Designing a nanobody against CpoB

The target is CpoB, a cell division coordinator from Enterobacteriaceae. The site lies mainly on helices in its C-terminal half, where a hydrophobic patch is bordered by lysines, aspartates and glutamines.

Target sequence: MDSLRGQIQENQYQLNQIVERQKQILLQIDSLSSGGAAAQSTSGDQSGAAASTTPTADAGTANAGAPVKSGDANTDYNAAIALVQDKSRQDDAMVAFQNFIKNYPDSTYLPNANYWLGQLNYNKGKKDDAAYYFASVVKNYPKSPKAADAMFKVGVIMQDKGDTAKAKAVYQQVISKYPGTDGAKQAQKRLNAM

The binder is a 121-residue nanobody (VHH), starting from this sequence: EVQLVESGGGVVQPGGSLRLSCAASGFIINDYNMSWVRQAPGKGPEWVSSINRGIDFTLYADSVKGRFTISRDNSKNTLYLQMNSLRPEDTALYYCARDRPGTSPGYYDVSSQGTLVTVSS

Computed backbone of the complex, before any changes:
């Protein structure tokens, strides 16, 4: 028991390190894409910080209310990502991404927002909702860097539910649609072990 | 009353085509994952195809991939299965089913009675 328990704990530690590294890489890639898309233009908003007033004119968008709807997709996306990083704010992160998708239907961040909603729902045990959001990445954003991994996670959810036939079908689809990706390699590994 | 009513079965020659329909009443089919299932004579149920709730993300069993197409028309609350290049081994009772939400595999909480598809010369 003790040596087996020690091996299980070591494996869990190694998996947690890999998962955390993957999360940090995804957050860094998201930040780089966000920053590159919009950063330098926003510095022009400093006009007319007339000392006589009302900084509320510069925060004239301050009357827009909650941080979730600032009028700027980059700002609101980064705010939602910050909530993901806070383990006590995961429900708030979910609401922020739901509002993001509603407020910015043309944003280049939409694949990422749907992917995070999939992951947040998965972490809460809401498997059908998680599969919905992961499938949304695949269907609506098939060229996104997240699409292969999102489809793989649909297969994992189906396998976790014991739906072996559907899980196999999804894994085969990952391999055929996204060859050479990490998602396809993981899908093949799952198929080999079934 | 939650109900699924299918139609479109019949006798067809090998290589032929059929289109099955499954009309839902008492619920909105776009709110659920929906499946087609078949049962050949003397055999157990075999999953054929599924379509995701809210999204046209589709899945097929290997035995029908490339020949069958599942689709949904939300304005008619109807599920379809287009079956092309039919083979004698496709002969079965076909029924549509609403996937049960949750973790229990193979549970359909609503299913149709089934329509017979016979593929023979």

All structures and binding outcomes here are computational estimates, and none has been measured. Residues are numbered sequentially along each chain, without an antibody numbering scheme.

In the starting model, binder F57 lies against target A135, V138, M151 and V154, while binder W47 covers target A165, K166 and A169. Salt bridges join binder R53 to target D129 and binder D99 to target K166. Each candidate changes the binder and is compared with the working design, the best one so far.

1. S35E/F57I ranks far worse than the starting design, and the model cannot place it reliably. Binder S35 only grazes target K166, whereas F57 fills the hydrophobic patch. The shorter, branched isoleucine may cover that patch poorly, and glutamate may be hard to accommodate at 35 despite the nearby lysine. The two effects cannot be separated.

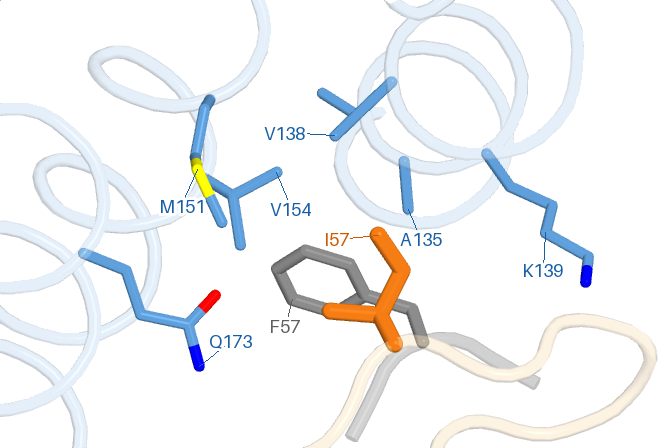
F57I among target A135, V138, M151 and V154, with the old side chain gray, the new one orange and target residues blue. Each close-up shows one of several predicted models, with close polar atoms joined by dashes; only those that persist from model to model count as bonds in the text.

2. D56W comes out far behind in the prediction. Binder D56 has a backbone hydrogen bond with target K139, and with tryptophan there is no dependable pose to inspect. A backbone bond need not require a particular side chain, so the likelier difficulty is the bulky ring or the loss of negative charge beside a lysine.

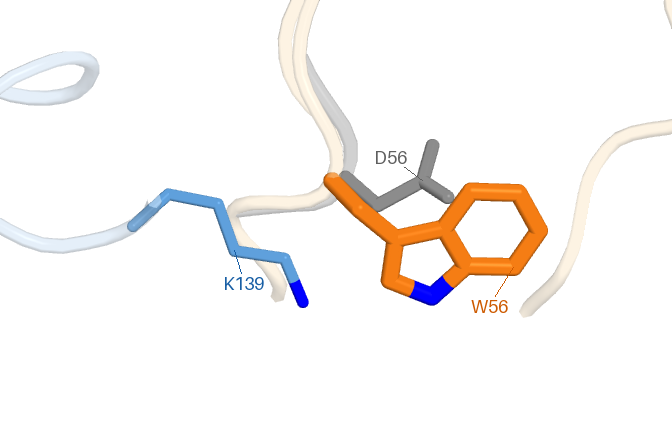
D56W beside target K139, with the variant overlaid on the earlier pose.

3. D99Q is predicted to destabilize the complex greatly. Binder D99 forms a salt bridge with target K166, and the variant has no convincing placement. Glutamine can hydrogen bond but carries no charge, which suggests that the charge matters in this starting arrangement.

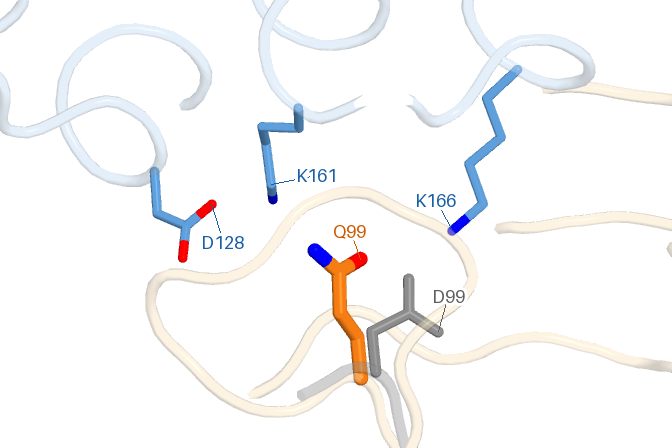
D99Q overlaid on the earlier pose, near target D128, K161 and K166.

4. S50F comes out far ahead in the prediction and becomes the working design. Serine's hydrogen bond to target K166 gives way to a ring resting against target M158 and K166. Lysine has a long hydrocarbon stem, so it can join methionine in offering a nonpolar surface. The pose also shifts, bringing the binder framework against the target's N-terminal helix: Q39 hydrogen bonds to the backbone of target I18, P41 meets target I25, and G42 makes a backbone hydrogen bond with target Q22. The predicted gain may draw on both regions.

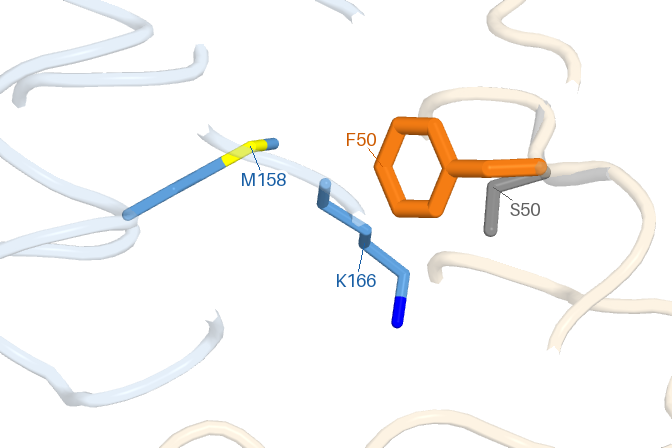
S50F with target M158 and K166, the earlier binder overlaid on the variant's pose.

5. Y32V/V110N ranks about level with the working design and is not kept. Valine gives up tyrosine's contacts with target A51 and T53, in a stretch whose sequence suggests flexibility. Asparagine gains a backbone hydrogen bond with target R21, where binder V110 has no stable partner. As the pose moves, other contacts are traded, including the loss of binder R53's contact with target T54. Gains and losses may simply cancel.

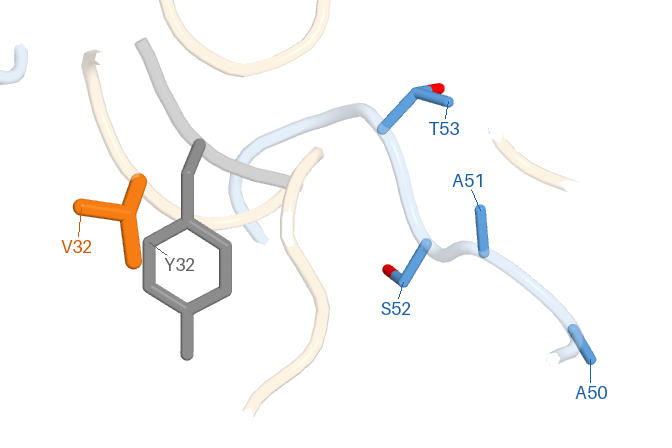
Y32V beside target A50, A51, S52 and T53.

6. R98A/V110L ranks far worse. Binder R98 only brushes target A49, alanine makes no lasting contact, and neither residue at 110 engages the target. The shifted pose loses binder R53's contact with target T54 and binder Q113's hydrogen bond to target Q24. These contacts hardly explain so large a drop. R98 may instead support the binder's third binding loop, at whose base it sits.

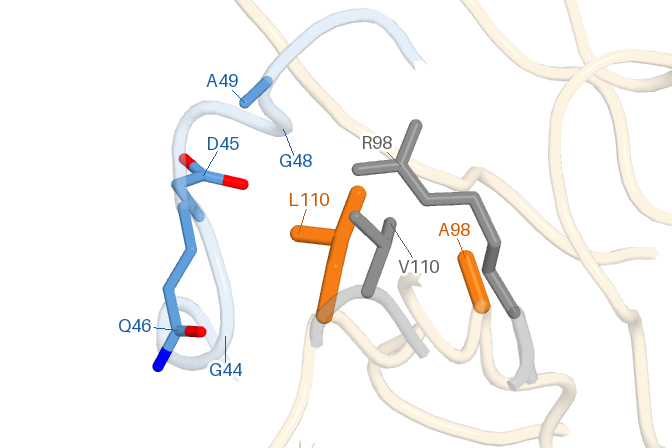
R98A and V110L with target G44, D45, Q46, G48 and A49.

7. D56T/V110T comes out behind in the prediction. In the working design's present pose, binder D56 is only marginally in contact with target K139, and threonine is no different. Position 110 still lacks a steady partner. The pose shifts and binder R53 leaves target T54, but candidate 5 tolerates that loss, so the cause remains unclear.

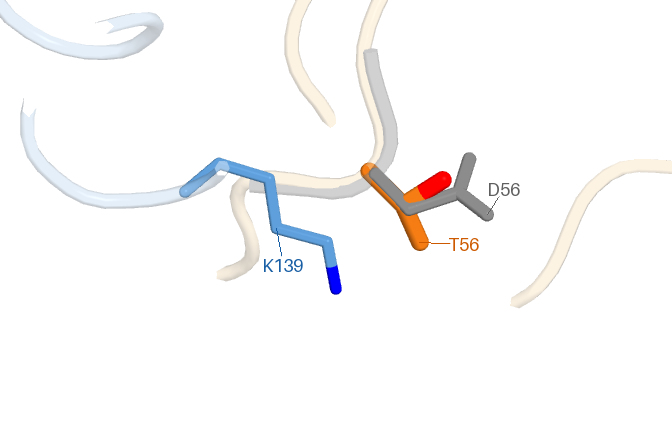
D56T next to target K139.

8. R53N is predicted to destabilize the complex. Binder R53 forms a salt bridge with target D129, hydrogen bonds to the backbone of target T53, and lies along target T53, T54 and Y132. Asparagine merely skims target P55 and Y132. Arginine's reach and positive charge probably both count here, and a new contact between binder T103 and target E10 does not make up the difference.

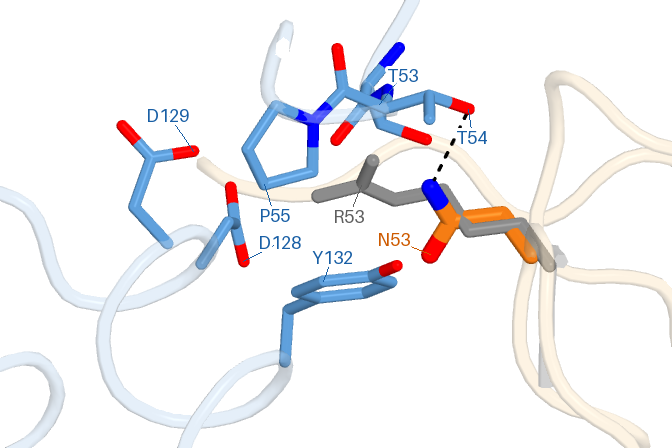
R53N with target T53, T54, P55, D129 and Y132.

9. S35T/P101G leaves the prediction essentially unchanged and is set aside. Threonine, like serine, stays at the fringe of target K166. Glycine exchanges proline's contact with target A51 for a faint one with target K161. In the shifted pose, binder F57 reaches target V170, while the framework contacts gained in candidate 4 disappear. Those particular contacts therefore seem dispensable or replaceable.

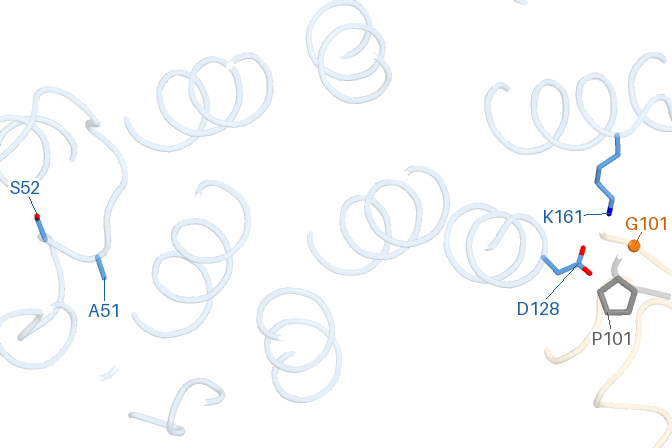
P101G near target A51, S52, D128 and K161.

10. F50R/I55Y falls far behind in the prediction, with no trustworthy pose. In the working design, binder F50 rests on target M158 and K166, and binder I55 on target Y132, A135 and S136. Arginine would bring a positive charge next to K166, and tyrosine would add bulk against a helix. Either or both could be responsible.

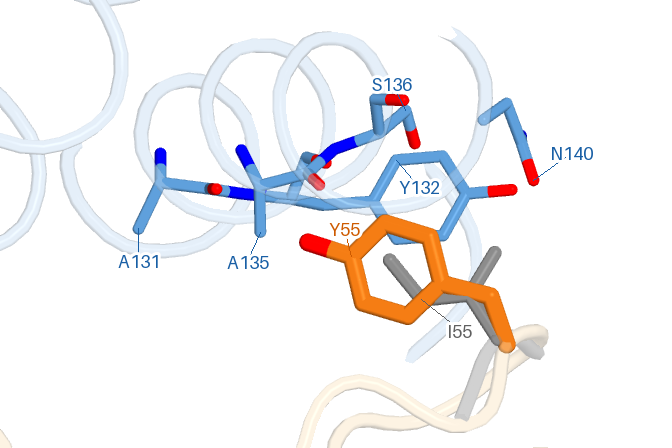
I55Y overlaid on the earlier pose, near target Y132, A135 and S136.

11. F57T is predicted to destabilize the complex severely. The ring that spans target A135, V138, M151 and V154 is replaced by a small, partly polar side chain, and the model no longer settles on a placement. Because this change comes alone, it isolates the importance of binder F57, most plausibly as a hydrophobic anchor.

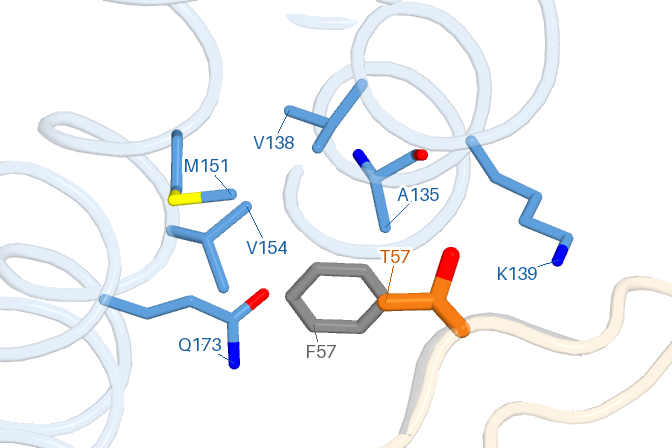
F57T overlaid on the earlier pose, among target A135, V138, M151 and V154.

12. G106Y ranks neither better nor worse, so glycine stays. Binder G106 lies at the edge of target D163, while tyrosine only glances off target Q14. Elsewhere, binder Q113 loses its hydrogen bond to target Q24. There appears to be room for the ring, but it finds little surface to cover.

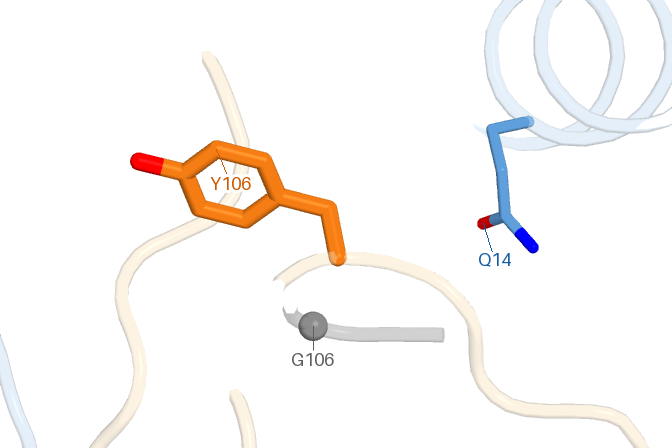
G106Y beside target Q14.

13. D56E comes out about even in the prediction and is not adopted. Both acids make only slight contact with target K139. Keeping the charge while adding a methylene group is tolerated here, in contrast to tryptophan in candidate 2. This fits a preference for an acid near the lysine, though no salt bridge is modelled.

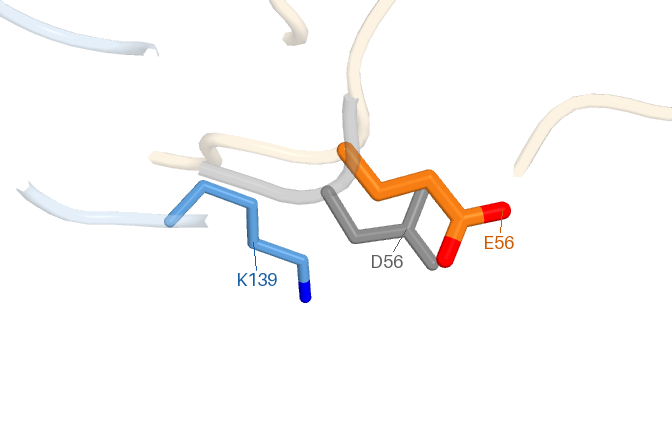
D56E next to target K139.

14. N52F/G106S is predicted to stabilize the complex, and both changes join S50F in the working design. Binder N52 scarcely reaches target Y132, but phenylalanine settles among target A131, Y132, A135, V154 and M158, where the small alanines plausibly leave room for a ring. Serine at 106 lies against target K161, forms a backbone-to-backbone hydrogen bond with it, and hydrogen bonds to target D163, which glycine only grazes. The adjusted pose also restores binder D56's backbone bond with target K139, although binder Q113 loses its bond to target Q24. Both new residues suit their surroundings, and neither can take sole credit.

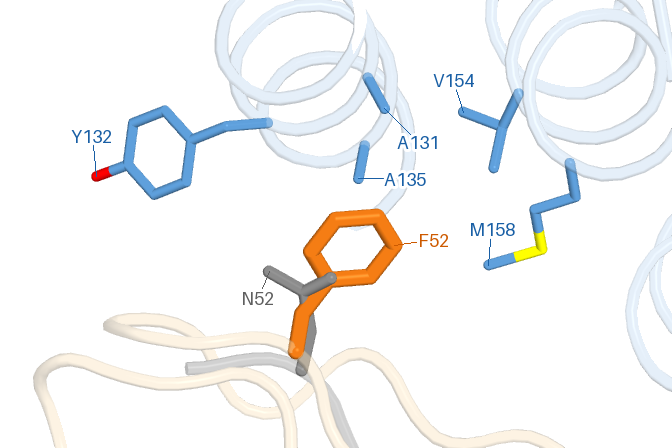
N52F among target A131, Y132, A135, V154 and M158.

15. F50S/S104G ranks about the same as the new working design, which stands. Serine gives up the ring's contact with target M158 and only just reaches target K166, while position 104 remains peripheral. The pose shifts, with binder D99 gaining a salt bridge to target K166 and S106 a backbone bond with target D163, as binder F52 and L59 lose some packing. Reversing a formerly large gain thus costs little in this pairing, perhaps because F52 now also covers target M158. A residue's value can depend on its neighbours.

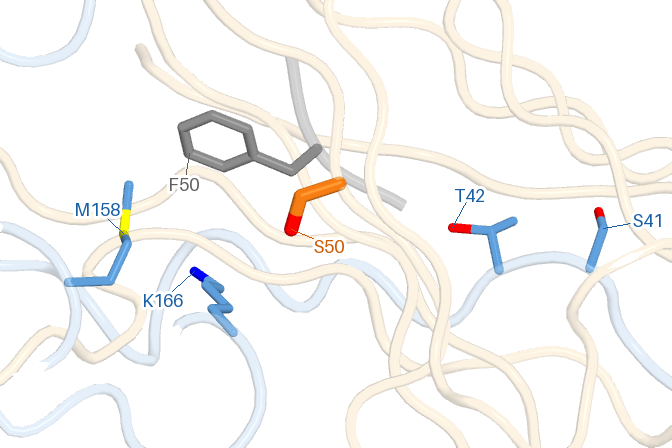
F50S with target S41, T42, M158 and K166.

16. I55Y/L59M ranks worse. Binder I55 touches target A135, and tyrosine extends this to target Y132, S136 and K139, with a hydrogen bond to S136. Methionine keeps leucine's contacts with target M158 and V170 but swaps A169 for K166. In the shifted pose, binder F52 loses target Y132. Tyrosine may compete with that neighbouring ring, or flexible methionine may fit less snugly. Added contacts do not ensure a better prediction.

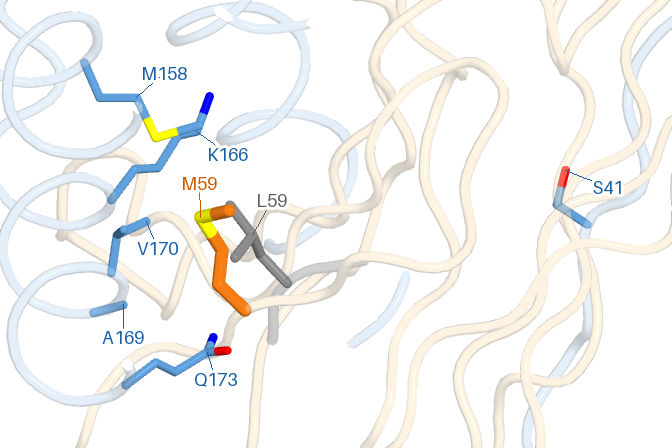
L59M among target M158, K166, A169 and V170.

17. S35L/D56E comes out behind in the prediction. Locally little differs: position 35 still skirts target K166, and glutamate keeps the backbone bond with target K139. However, the pose moves, binder L59 leaves target A169, and binder S106 trades its backbone bond with target K161 for one with target Q14. Since D56E alone is neutral in candidate 13, leucine's bulk is the likelier cause, although that comparison involves an earlier working design.

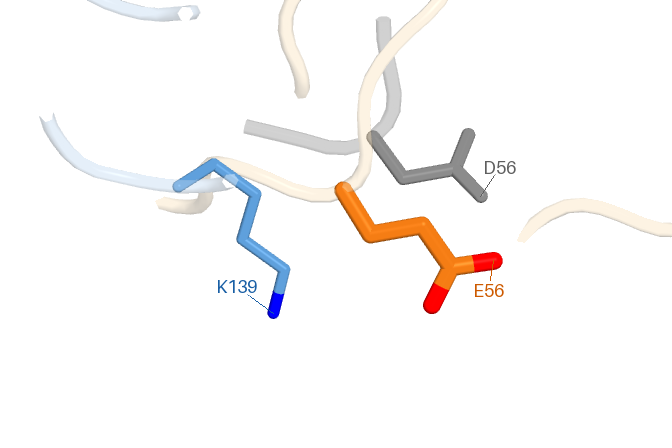
D56E and the neighbouring target residue K139.

18. F57L/L59S is predicted to destabilize the complex greatly. Leucine at 57 retains target A135 but loses V138 and M151. Serine at 59 abandons target M158, A169 and V170 for a hydrogen bond to target Q173. The shifted pose adds contacts, including polar ones from binder S35 and D99 to target K166, but these apparently cannot replace the lost hydrophobic packing.

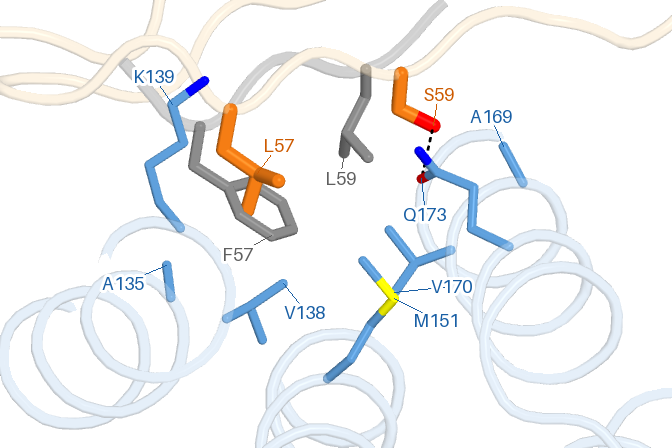
F57L and L59S with target A135, V138, M151, A169, V170 and Q173.

The best design overall is candidate 14, carrying S50F/N52F/G106S. It ranks far better than the start, and its interface is predicted with confidence.

Final sequence: EVQLVESGGGVVQPGGSLRLSCAASGFIINDYNMSWVRQAPGKGPEWVSFIFRGIDFTLYADSVKGRFTISRDNSKNTLYLQMNSLRPEDTALYYCARDRPGTSPSYYDVSSQGTLVTVSS

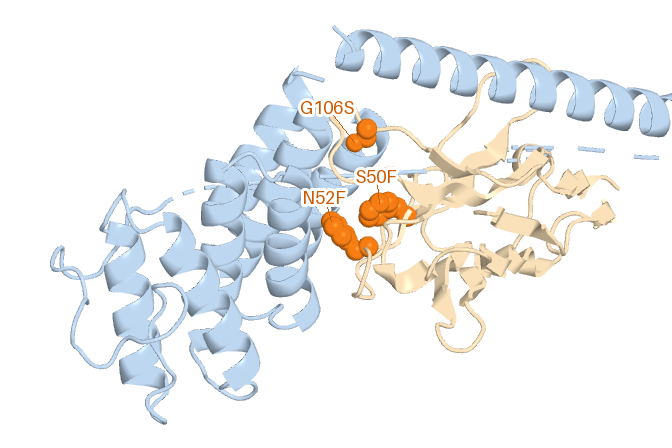
The whole final complex, with the target pale blue, the binder pale orange and side chains that differ from the start as orange spheres.

Against CpoB, the predictions favor broad hydrophobic coverage of the helical face formed by target A135, V138, M151, V154, M158, A169 and V170. Binder F57 is the best-supported anchor, joined by F52, L59 and the untested W47. Phenylalanine at binder position 50 helps greatly at first but seems less necessary once F52 and S106 are present.

Around that core, they favor matched polar groups: a long, positive binder R53 for target D129, an acid at binder 56 near target K139, and a small hydrogen-bonding residue at binder 106 beside target K161 and D163. Binder D99 is worth retaining, although its salt bridge to target K166 depends on the pose and is absent from the final model. The framework also lies along the target's N-terminal helix, where individual contacts appear more exchangeable.

The predictions argue against shrinking binder F57, shortening R53, neutralizing D99 or placing tryptophan at 56. With less certainty, because these changes come in pairs, they also disfavor glutamate or leucine at 35, arginine at 50, tyrosine at 55, and replacing L59 or R98.